Target, thioredoxin from Smittium: MNQACRFSSSKANEQGGSIIHVTQKTFKDSVLESKVPTIVDFYADWCGPCRMLTPILESSIKENGNVNLAKVDTEAEHELALHYGITSLPTVIAFVNGEPTESFIGFKNKEFLASFIEKVSGK

Starting nanobody: QVQLVESGGGLVQAGGSLRLSCAASGITGSINSMAWYRQDPGKQRALVARILNGGATAYDDSVKGRFTISRDNAKNTVHLQMNSLKPEDTAVYYCNAVTEDPYKFYWGQGTQVTVSS

Predicted structure:
Amino acid sequence: MNQACRFSSSKANEQGGSIIHVTQKTFKDSVLESKVPTIVDFYADWCGPCRMLTPILESSIKENGNVNLAKVDTEAEHELALHYGITSLPTVIAFVNGEPTESFIGFKNKEFLASFIEKVSGK
Amino acid sequence: QVQLVESGGGLVQAGGSLRLSCAASGITGSINSMAWYRQDPGKQRALVARILNGGATAYDDSVKGRFTISRDNAKNTVHLQMNSLKPEDTAVYYCNAVTEDPYKFYWGQGTQVTVSS
């Protein structure tokens, strides 16, 4: 992994391509106030489609490099999930300048994810 | 096609109340949730309150105990009862609806709420 010592589960990368875990307490600073477009993956460990999506999504974020990924464990962050109306998993919502823009629910393949991330990045 | 129409905004003195209403039309599938956001000049829209299809609610901390979100089950209509208003509540308030399939956010045009000292 490139520069593994720079990955932090709680810190967003200002250049893009980072993958972090966020909580209700860190969501504002890491997602809403981020200067980099940030895709939020609302997931749970028991969710089969989530387990299938996560590695493909993470790989696609790293390949693109211009968008961050924030992962929210809905079992730990019930209030945050409620705040954004999350009722089905996985739910993926892109935030740009603090506002939700693009989103989807359920498993998507690598080609879909590459296109989705490109659209979010503005390229 | 999808329209969200807000009403009920206006000028009110501090300590007073307003009731915002929003009707969603043109939605052919299920609404996952409806919400109210606010926008201050030069800032991004921020969530004020959300109500899910099943009735669960969420509020921003600054409005808990003062604002109540409710939904008319028969009519894709959401209300925000705003009590004990403060000058800090002055903002443009936007109605939001989130659909399930496609999972998409829709916005109204906004309604001004102004709270005078």

The site spans the end of a target helix (Leu82 to Tyr84), the following loop (Gly85, Thr87) and neighbouring strands (Thr91, Ile93, Pro100 to Ile105). The nanobody's CDR1 and CDR2 meet the loop and helix, while CDR3 lies along the strands. Numbering is sequential along each chain, with no antibody scheme.

Every structure and binding outcome here comes from computational prediction, not measurement. Each step makes replacements in the parent sequence, the best nanobody so far.

Step 1 makes Asn32Phe, Arg50Ile and Phe105Tyr. Asn32 hydrogen-bonds to target Thr87 and the Gly85 backbone, Arg50 bonds to the target's His83 backbone and rests against Tyr84, and Phe105 covers target Ile93 and Pro100. I'd call the trio a predicted loser for binding. No reliable pose emerges. Isoleucine cannot supply arginine's hydrogen bond, which may contribute.

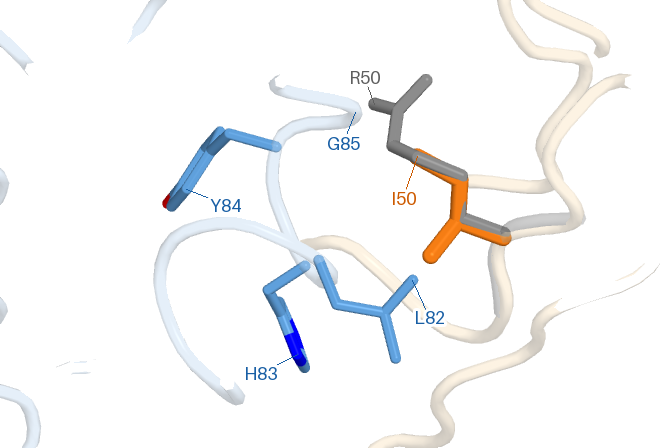
Arg50Ile is overlaid on the parent pose near target Leu82 to Gly85, with the old side chain gray, the new one orange and the target blue. Each close-up shows one of several predicted models, with close polar atoms joined by dashes; the description keeps to bonds found in a majority of the models.

Step 2 is Leu52Tyr, in CDR2, where leucine lies against target Leu82 and Gly85. In the prediction, this seems to hurt binding badly. The model cannot place the nanobody with confidence, perhaps because tyrosine's hydroxyl is poorly accommodated against the target loop.

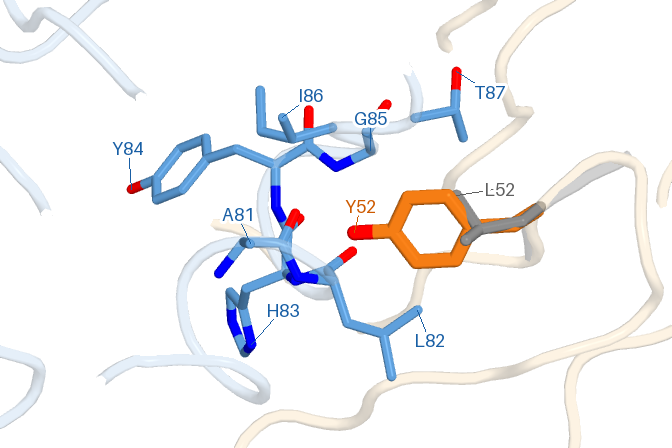
Leu52Tyr is overlaid on the parent pose beside target Ala81 to Thr87.

Step 3 changes CDR3 with Val98Leu, Tyr103Pro and Phe105Trp. Val98 has no steady contact, and Phe105 covers target Ile93 and Pro100. Tyr103 touches target Thr91, Ile93, Ser103 and Ile105, with hydrogen bonds to Ser103 and the Tyr84 backbone. Predicted binding outlook: likely positive.

Leu98 grazes target Tyr84, and Pro103 sits against target Ser103, Phe104 and Ile105. Trp105 keeps the phenylalanine's contacts and adds a hydrogen bond to target Ser103. Proline may stiffen the loop while the indole offers more surface, though their contributions cannot be separated. All three enter the parent sequence.

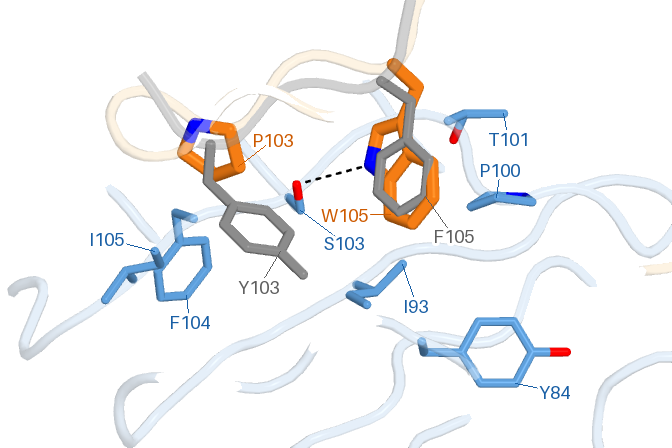
Tyr103Pro and Phe105Trp appear with target Tyr84, Ile93, Pro100 and Ser103 to Ile105.

Step 4 makes Ala58Gly, Leu98Ala and Trp105Leu. Ala58 touches target Leu82 and His83, Leu98 grazes target Tyr84, and Trp105 meets target Ile93, Pro100 and Ser103. For predicted binding, these presumably make the nanobody far inferior to the parent sequence. Its placement becomes uncertain. All three side chains shrink, probably giving up nonpolar packing.

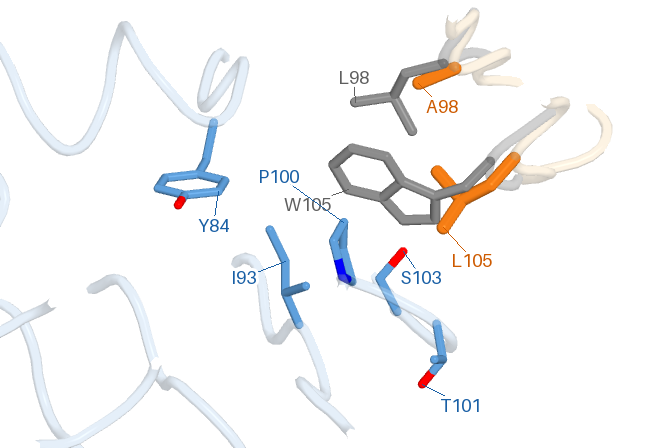
Trp105Leu and Leu98Ala are overlaid on the parent pose near target Tyr84, Ile93 and Pro100.

Step 5 is Ala56Val, at a CDR2 residue that just reaches target Leu82. Note on this replacement: it weakens predicted affinity. Valine packs against that leucine, and binder Pro103 gains a backbone hydrogen bond to target Ser103. However, Trp105 trades its bond to that serine for packing, and binder Arg45 loses a backbone bond to target Glu99. These mixed changes offer no clear explanation.

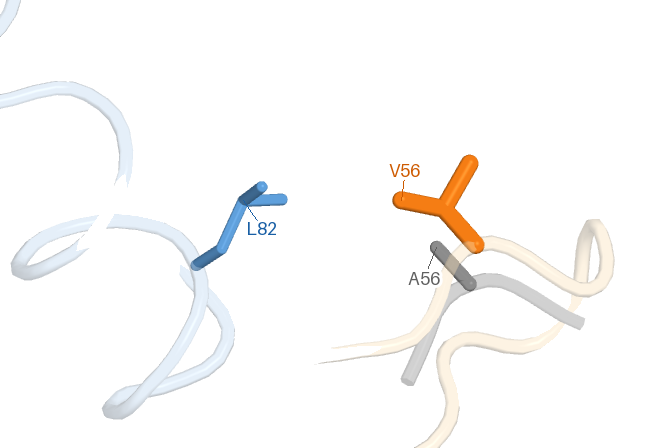
Ala56Val is shown beside target Leu82.

Step 6 combines Asn32Val, Arg50His and Leu98Ile. Asn32 bonds to target Gly85 and Thr87, Arg50 engages target His83 and Tyr84, and Leu98 brushes that tyrosine. I'd call this a heavy loser for predicted binding. There is no dependable pose to inspect, but histidine may be too short to reach the backbone as arginine does.

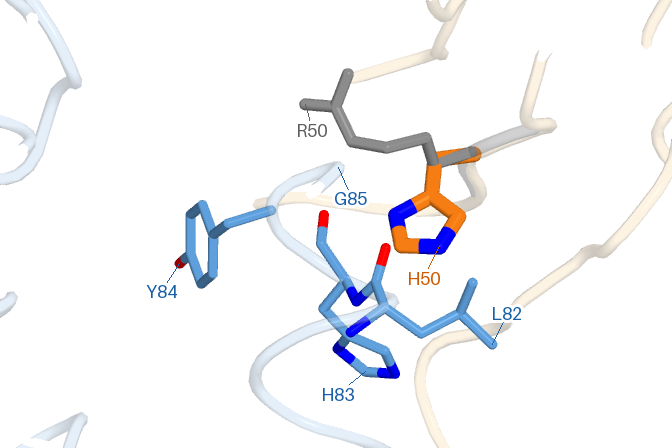
Arg50His is overlaid on the parent pose near target Leu82 to Gly85.

Step 7 pairs Arg50Trp with Leu52Thr. Together, the old residues cover target Leu82 to Gly85, including the bond to the His83 backbone. As modelled, the pair seems to hurt binding severely. The complex is left unsettled. A rigid indole may be a poor substitute for a flexible hydrogen-bond donor, and threonine offers less nonpolar surface than leucine.

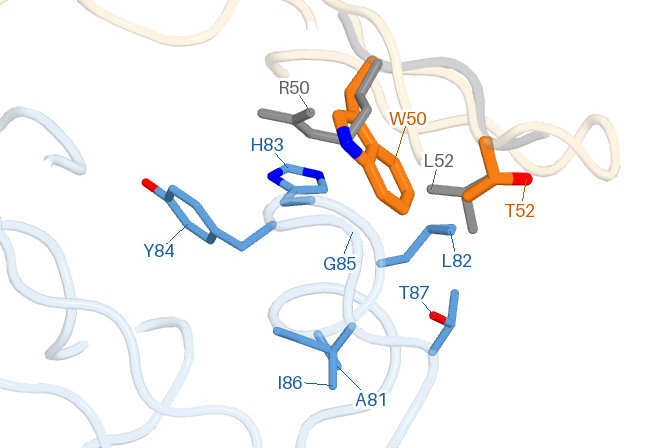
Arg50Trp and Leu52Thr are overlaid on the parent pose beside target Ala81 to Thr87.

Step 8 makes Leu52Asn and Pro103Thr. Leu52 contacts target Leu82 and Gly85, while Pro103 lies along target Ser103 to Ile105. Computed binding outlook: likely strongly negative. No trustworthy arrangement is found, plausibly because both replacements put polar groups where nonpolar side chains pack.

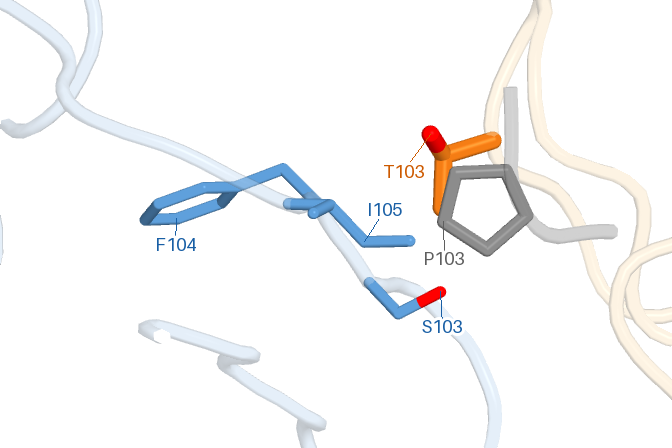
Pro103Thr is shown with target Ser103, Phe104 and Ile105.

Step 9 makes Leu52Phe and Ala56Arg. Leu52 contacts target Leu82 and Gly85, and Ala56 skims the same target leucine. In terms of modelled binding, the pair presumably makes the nanobody superior to the parent sequence.

The pose shifts, with Phe52 against target Leu82 and Thr87 and Arg56 just reaching that threonine. In the binder's framework, Tyr37 now packs against target His83 and bonds to its backbone, while Gln44 gains packing on target Leu32 and loses it on Asn97. Binder Asn32 and Arg45 lose their backbone-mediated bonds with target Gly85 and Glu99, respectively. A ring without tyrosine's hydroxyl may suit position 52, although Arg56 and the CDR3 changes also distinguish this design from step 2. Both replacements are kept.

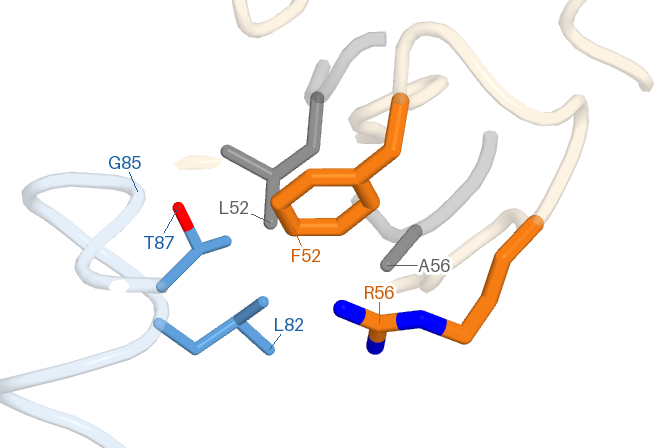
Leu52Phe and Ala56Arg appear with target Leu82, Gly85 and Thr87.

Step 10 is Arg50Pro. The arginine now bonds to the backbone of target Leu82 and His83 and rests on Gly85. Note on Arg50Pro: it sharply weakens predicted affinity. No convincing pose remains. Carbonyls exposed at a helix end suit arginine's donors, so losing them probably matters, though proline may also distort the binder's backbone.

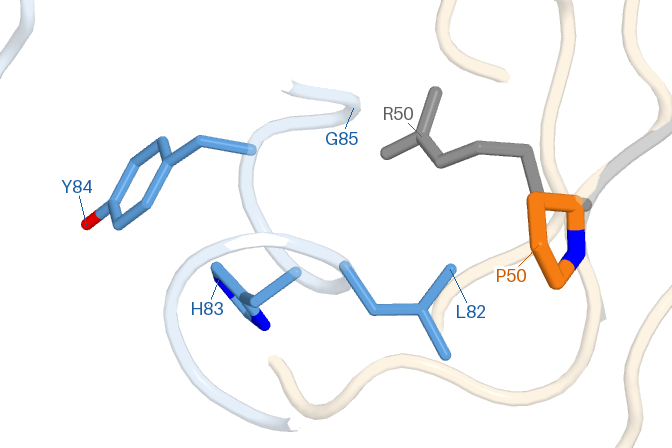
Arg50Pro is overlaid on the parent pose near target Leu82 to Gly85.

Step 11 is Leu98Tyr, where leucine now sits against target Gly85. I'd call it a loser for predicted binding, by a wide margin. The docking is uncertain. Glycine lets a partner come close to the backbone, which may leave no room for a long, rigid phenol.

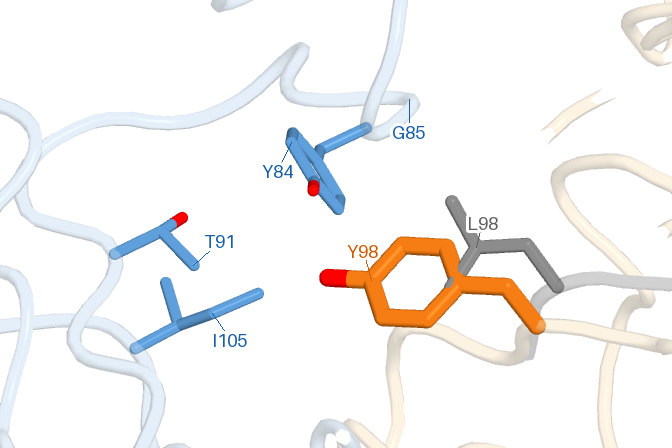
Leu98Tyr is shown with target Tyr84, Gly85, Thr91 and Ile105.

Step 12 is Asn32Ser, in CDR1, where asparagine still hydrogen-bonds to target Thr87. The replacement seems to help predicted binding. Serine only brushes the threonine, so the contacts do not explain the gain, though a smaller residue may fit the shifted pose more easily. Ser32 joins the parent sequence.

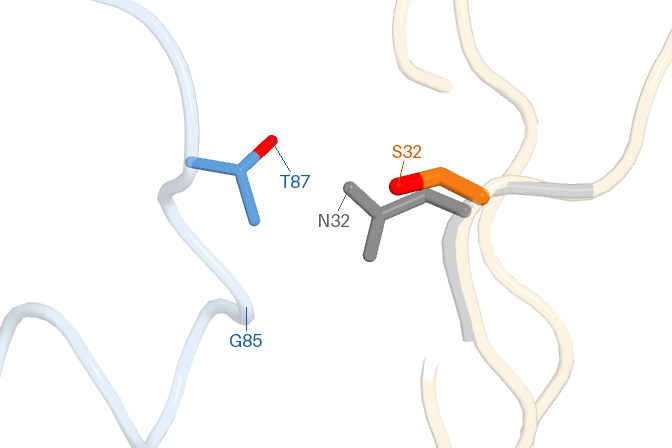
Asn32Ser is shown beside target Gly85 and Thr87.

Step 13 is Glu100Arg, at a CDR3 residue in glancing contact with target Ile105. Predicted binding outlook: likely neutral. Arginine makes the same marginal contact, suggesting that charge matters little here. The parent sequence keeps Glu100.

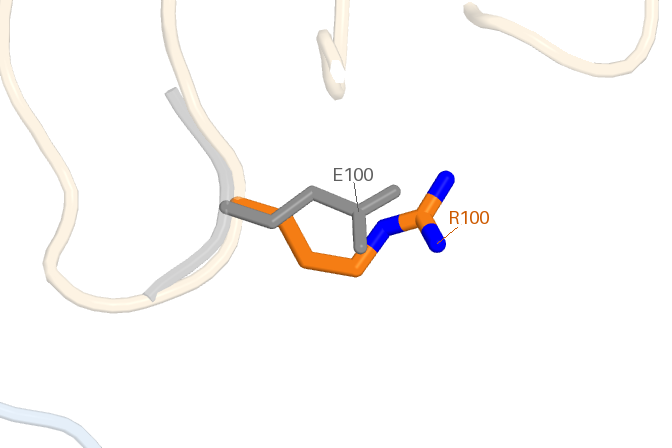
Glu100Arg is shown with no target residue near enough to draw.

Step 14 pairs Glu100Asp with Lys104Met. Glu100 grazes target Ile105, while Lys104 forms a salt bridge with target Glu102 and bonds to the Thr101 backbone. For computed binding, the pair presumably leaves the nanobody far inferior to the parent sequence. No pose is well supported. Since position 100 tolerates a charge reversal, losing lysine's ammonium group is the likelier cause, though it is not tested alone.

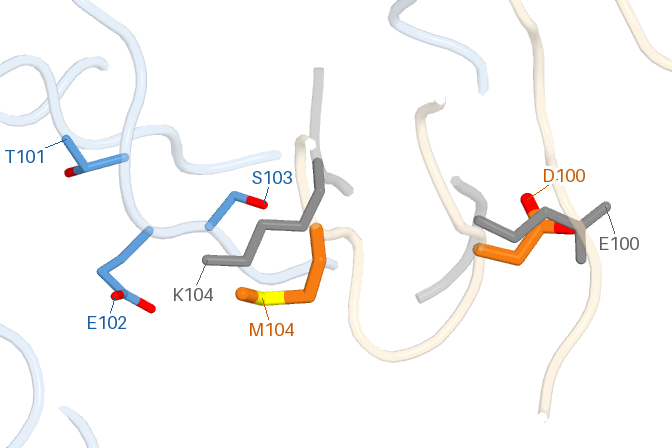
Lys104Met and Glu100Asp appear with target Thr101, Glu102 and Ser103.

Step 15 makes Ala58Asp and Pro103Asn. Ala58 touches target Leu82, and Pro103 lies along target Ser103 to Ile105, its backbone bonding to the serine. Note on this pair: it greatly weakens expected affinity. The nanobody has no clear placement. A charge beside the target leucine and a looser CDR3 could each be costly.

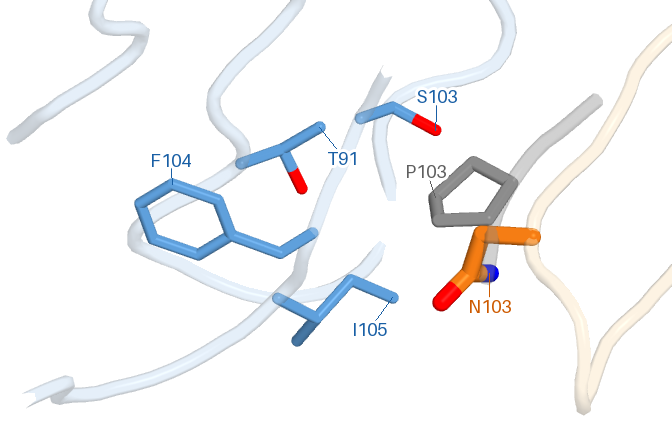
Pro103Asn is overlaid on the parent pose near target Thr91 and Ser103 to Ile105.

Step 16 combines Arg50Lys, Pro102Ile and Pro103Val. Arg50 bonds to the backbone of target Leu82 and His83, Pro102 skims target Ser103, and Pro103 follows target Ser103 to Ile105. I'd call the set a major loser for modelled binding. The interface cannot be assigned reliably. Lysine keeps the charge but may not bridge both carbonyls, and removing the prolines probably loosens the loop.

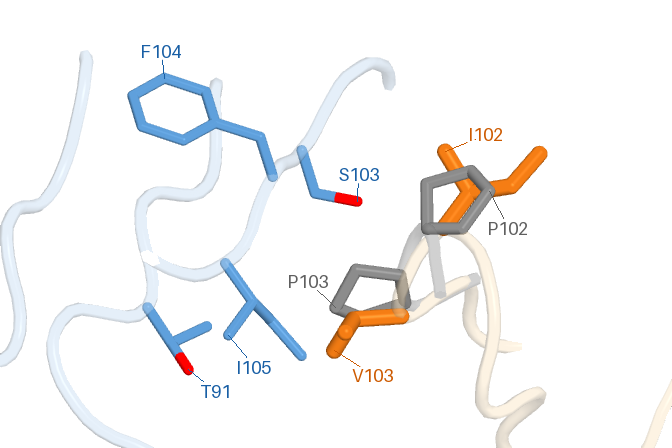
Pro103Val and Pro102Ile are overlaid on the parent pose near target Thr91 and Ser103 to Ile105.

Step 17 makes Leu98Glu and Pro102Arg. Leu98 rests on target Gly85, and Pro102 lightly touches target Ser103. In the prediction, these seem to hurt binding greatly. No credible pose results. Burying a carboxylate against the target loop may be unfavorable, and CDR3 may also lose its shape.

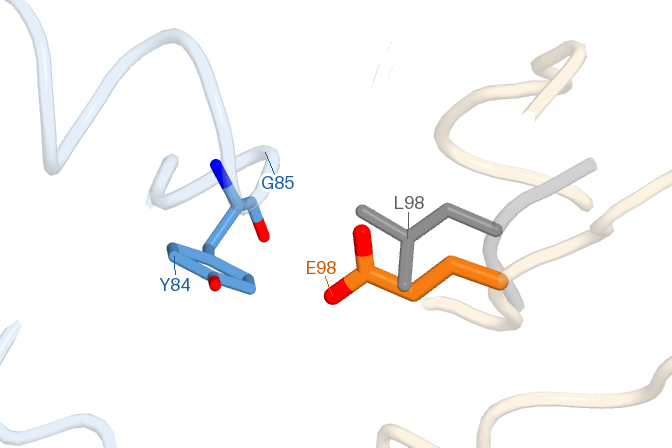
Leu98Glu is shown beside target Tyr84 and Gly85.

The best design is the one from step 12, carrying Asn32Ser, Leu52Phe, Ala56Arg, Val98Leu, Tyr103Pro and Phe105Trp. It is predicted to bind far better than the start, with a confidently modelled interface.

Final nanobody: QVQLVESGGGLVQAGGSLRLSCAASGITGSISSMAWYRQDPGKQRALVARIFNGGRTAYDDSVKGRFTISRDNAKNTVHLQMNSLKPEDTAVYYCNALTEDPPKWYWGQGTQVTVSS

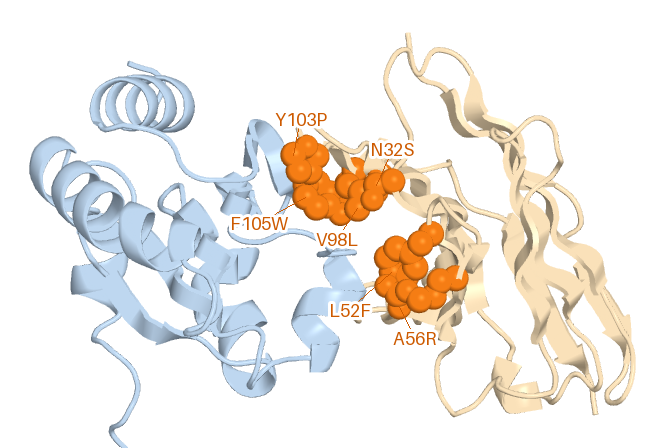
The whole final complex shows the target in pale blue and the binder in pale orange, with side chains that differ from the start as orange spheres.

At the target's helix end, the predictions favor hydrogen-bond donors surrounded by nonpolar packing. Binder Arg50 bonds to the backbone of target Leu82 and His83, and binder Tyr37 also bonds to the latter. The binder's Leu47, Phe52 and Ala58 gather around target Leu82, while Leu98 supplies a medium-sized aliphatic group against target Gly85. At binder position 32, serine is preferred to asparagine.

Along the strands, they favor a rigid Pro103 against target Ser103 to Ile105 and a positive Lys104 facing target Glu102. They also favor a large aromatic at binder position 105, where tryptophan ends up covering target Tyr84, Ile93 and Pro100 and bonding to the Tyr84 backbone.

Single replacements argue against proline at binder position 50, tyrosine at 52 or 98, and valine at 56. With less certainty, because the changes come in groups, the predictions also disfavor other substitutes for Arg50, small polar residues at 52, acids at 58 or 98, shrinking Leu98 or Trp105, and removing Lys104 or the CDR3 prolines.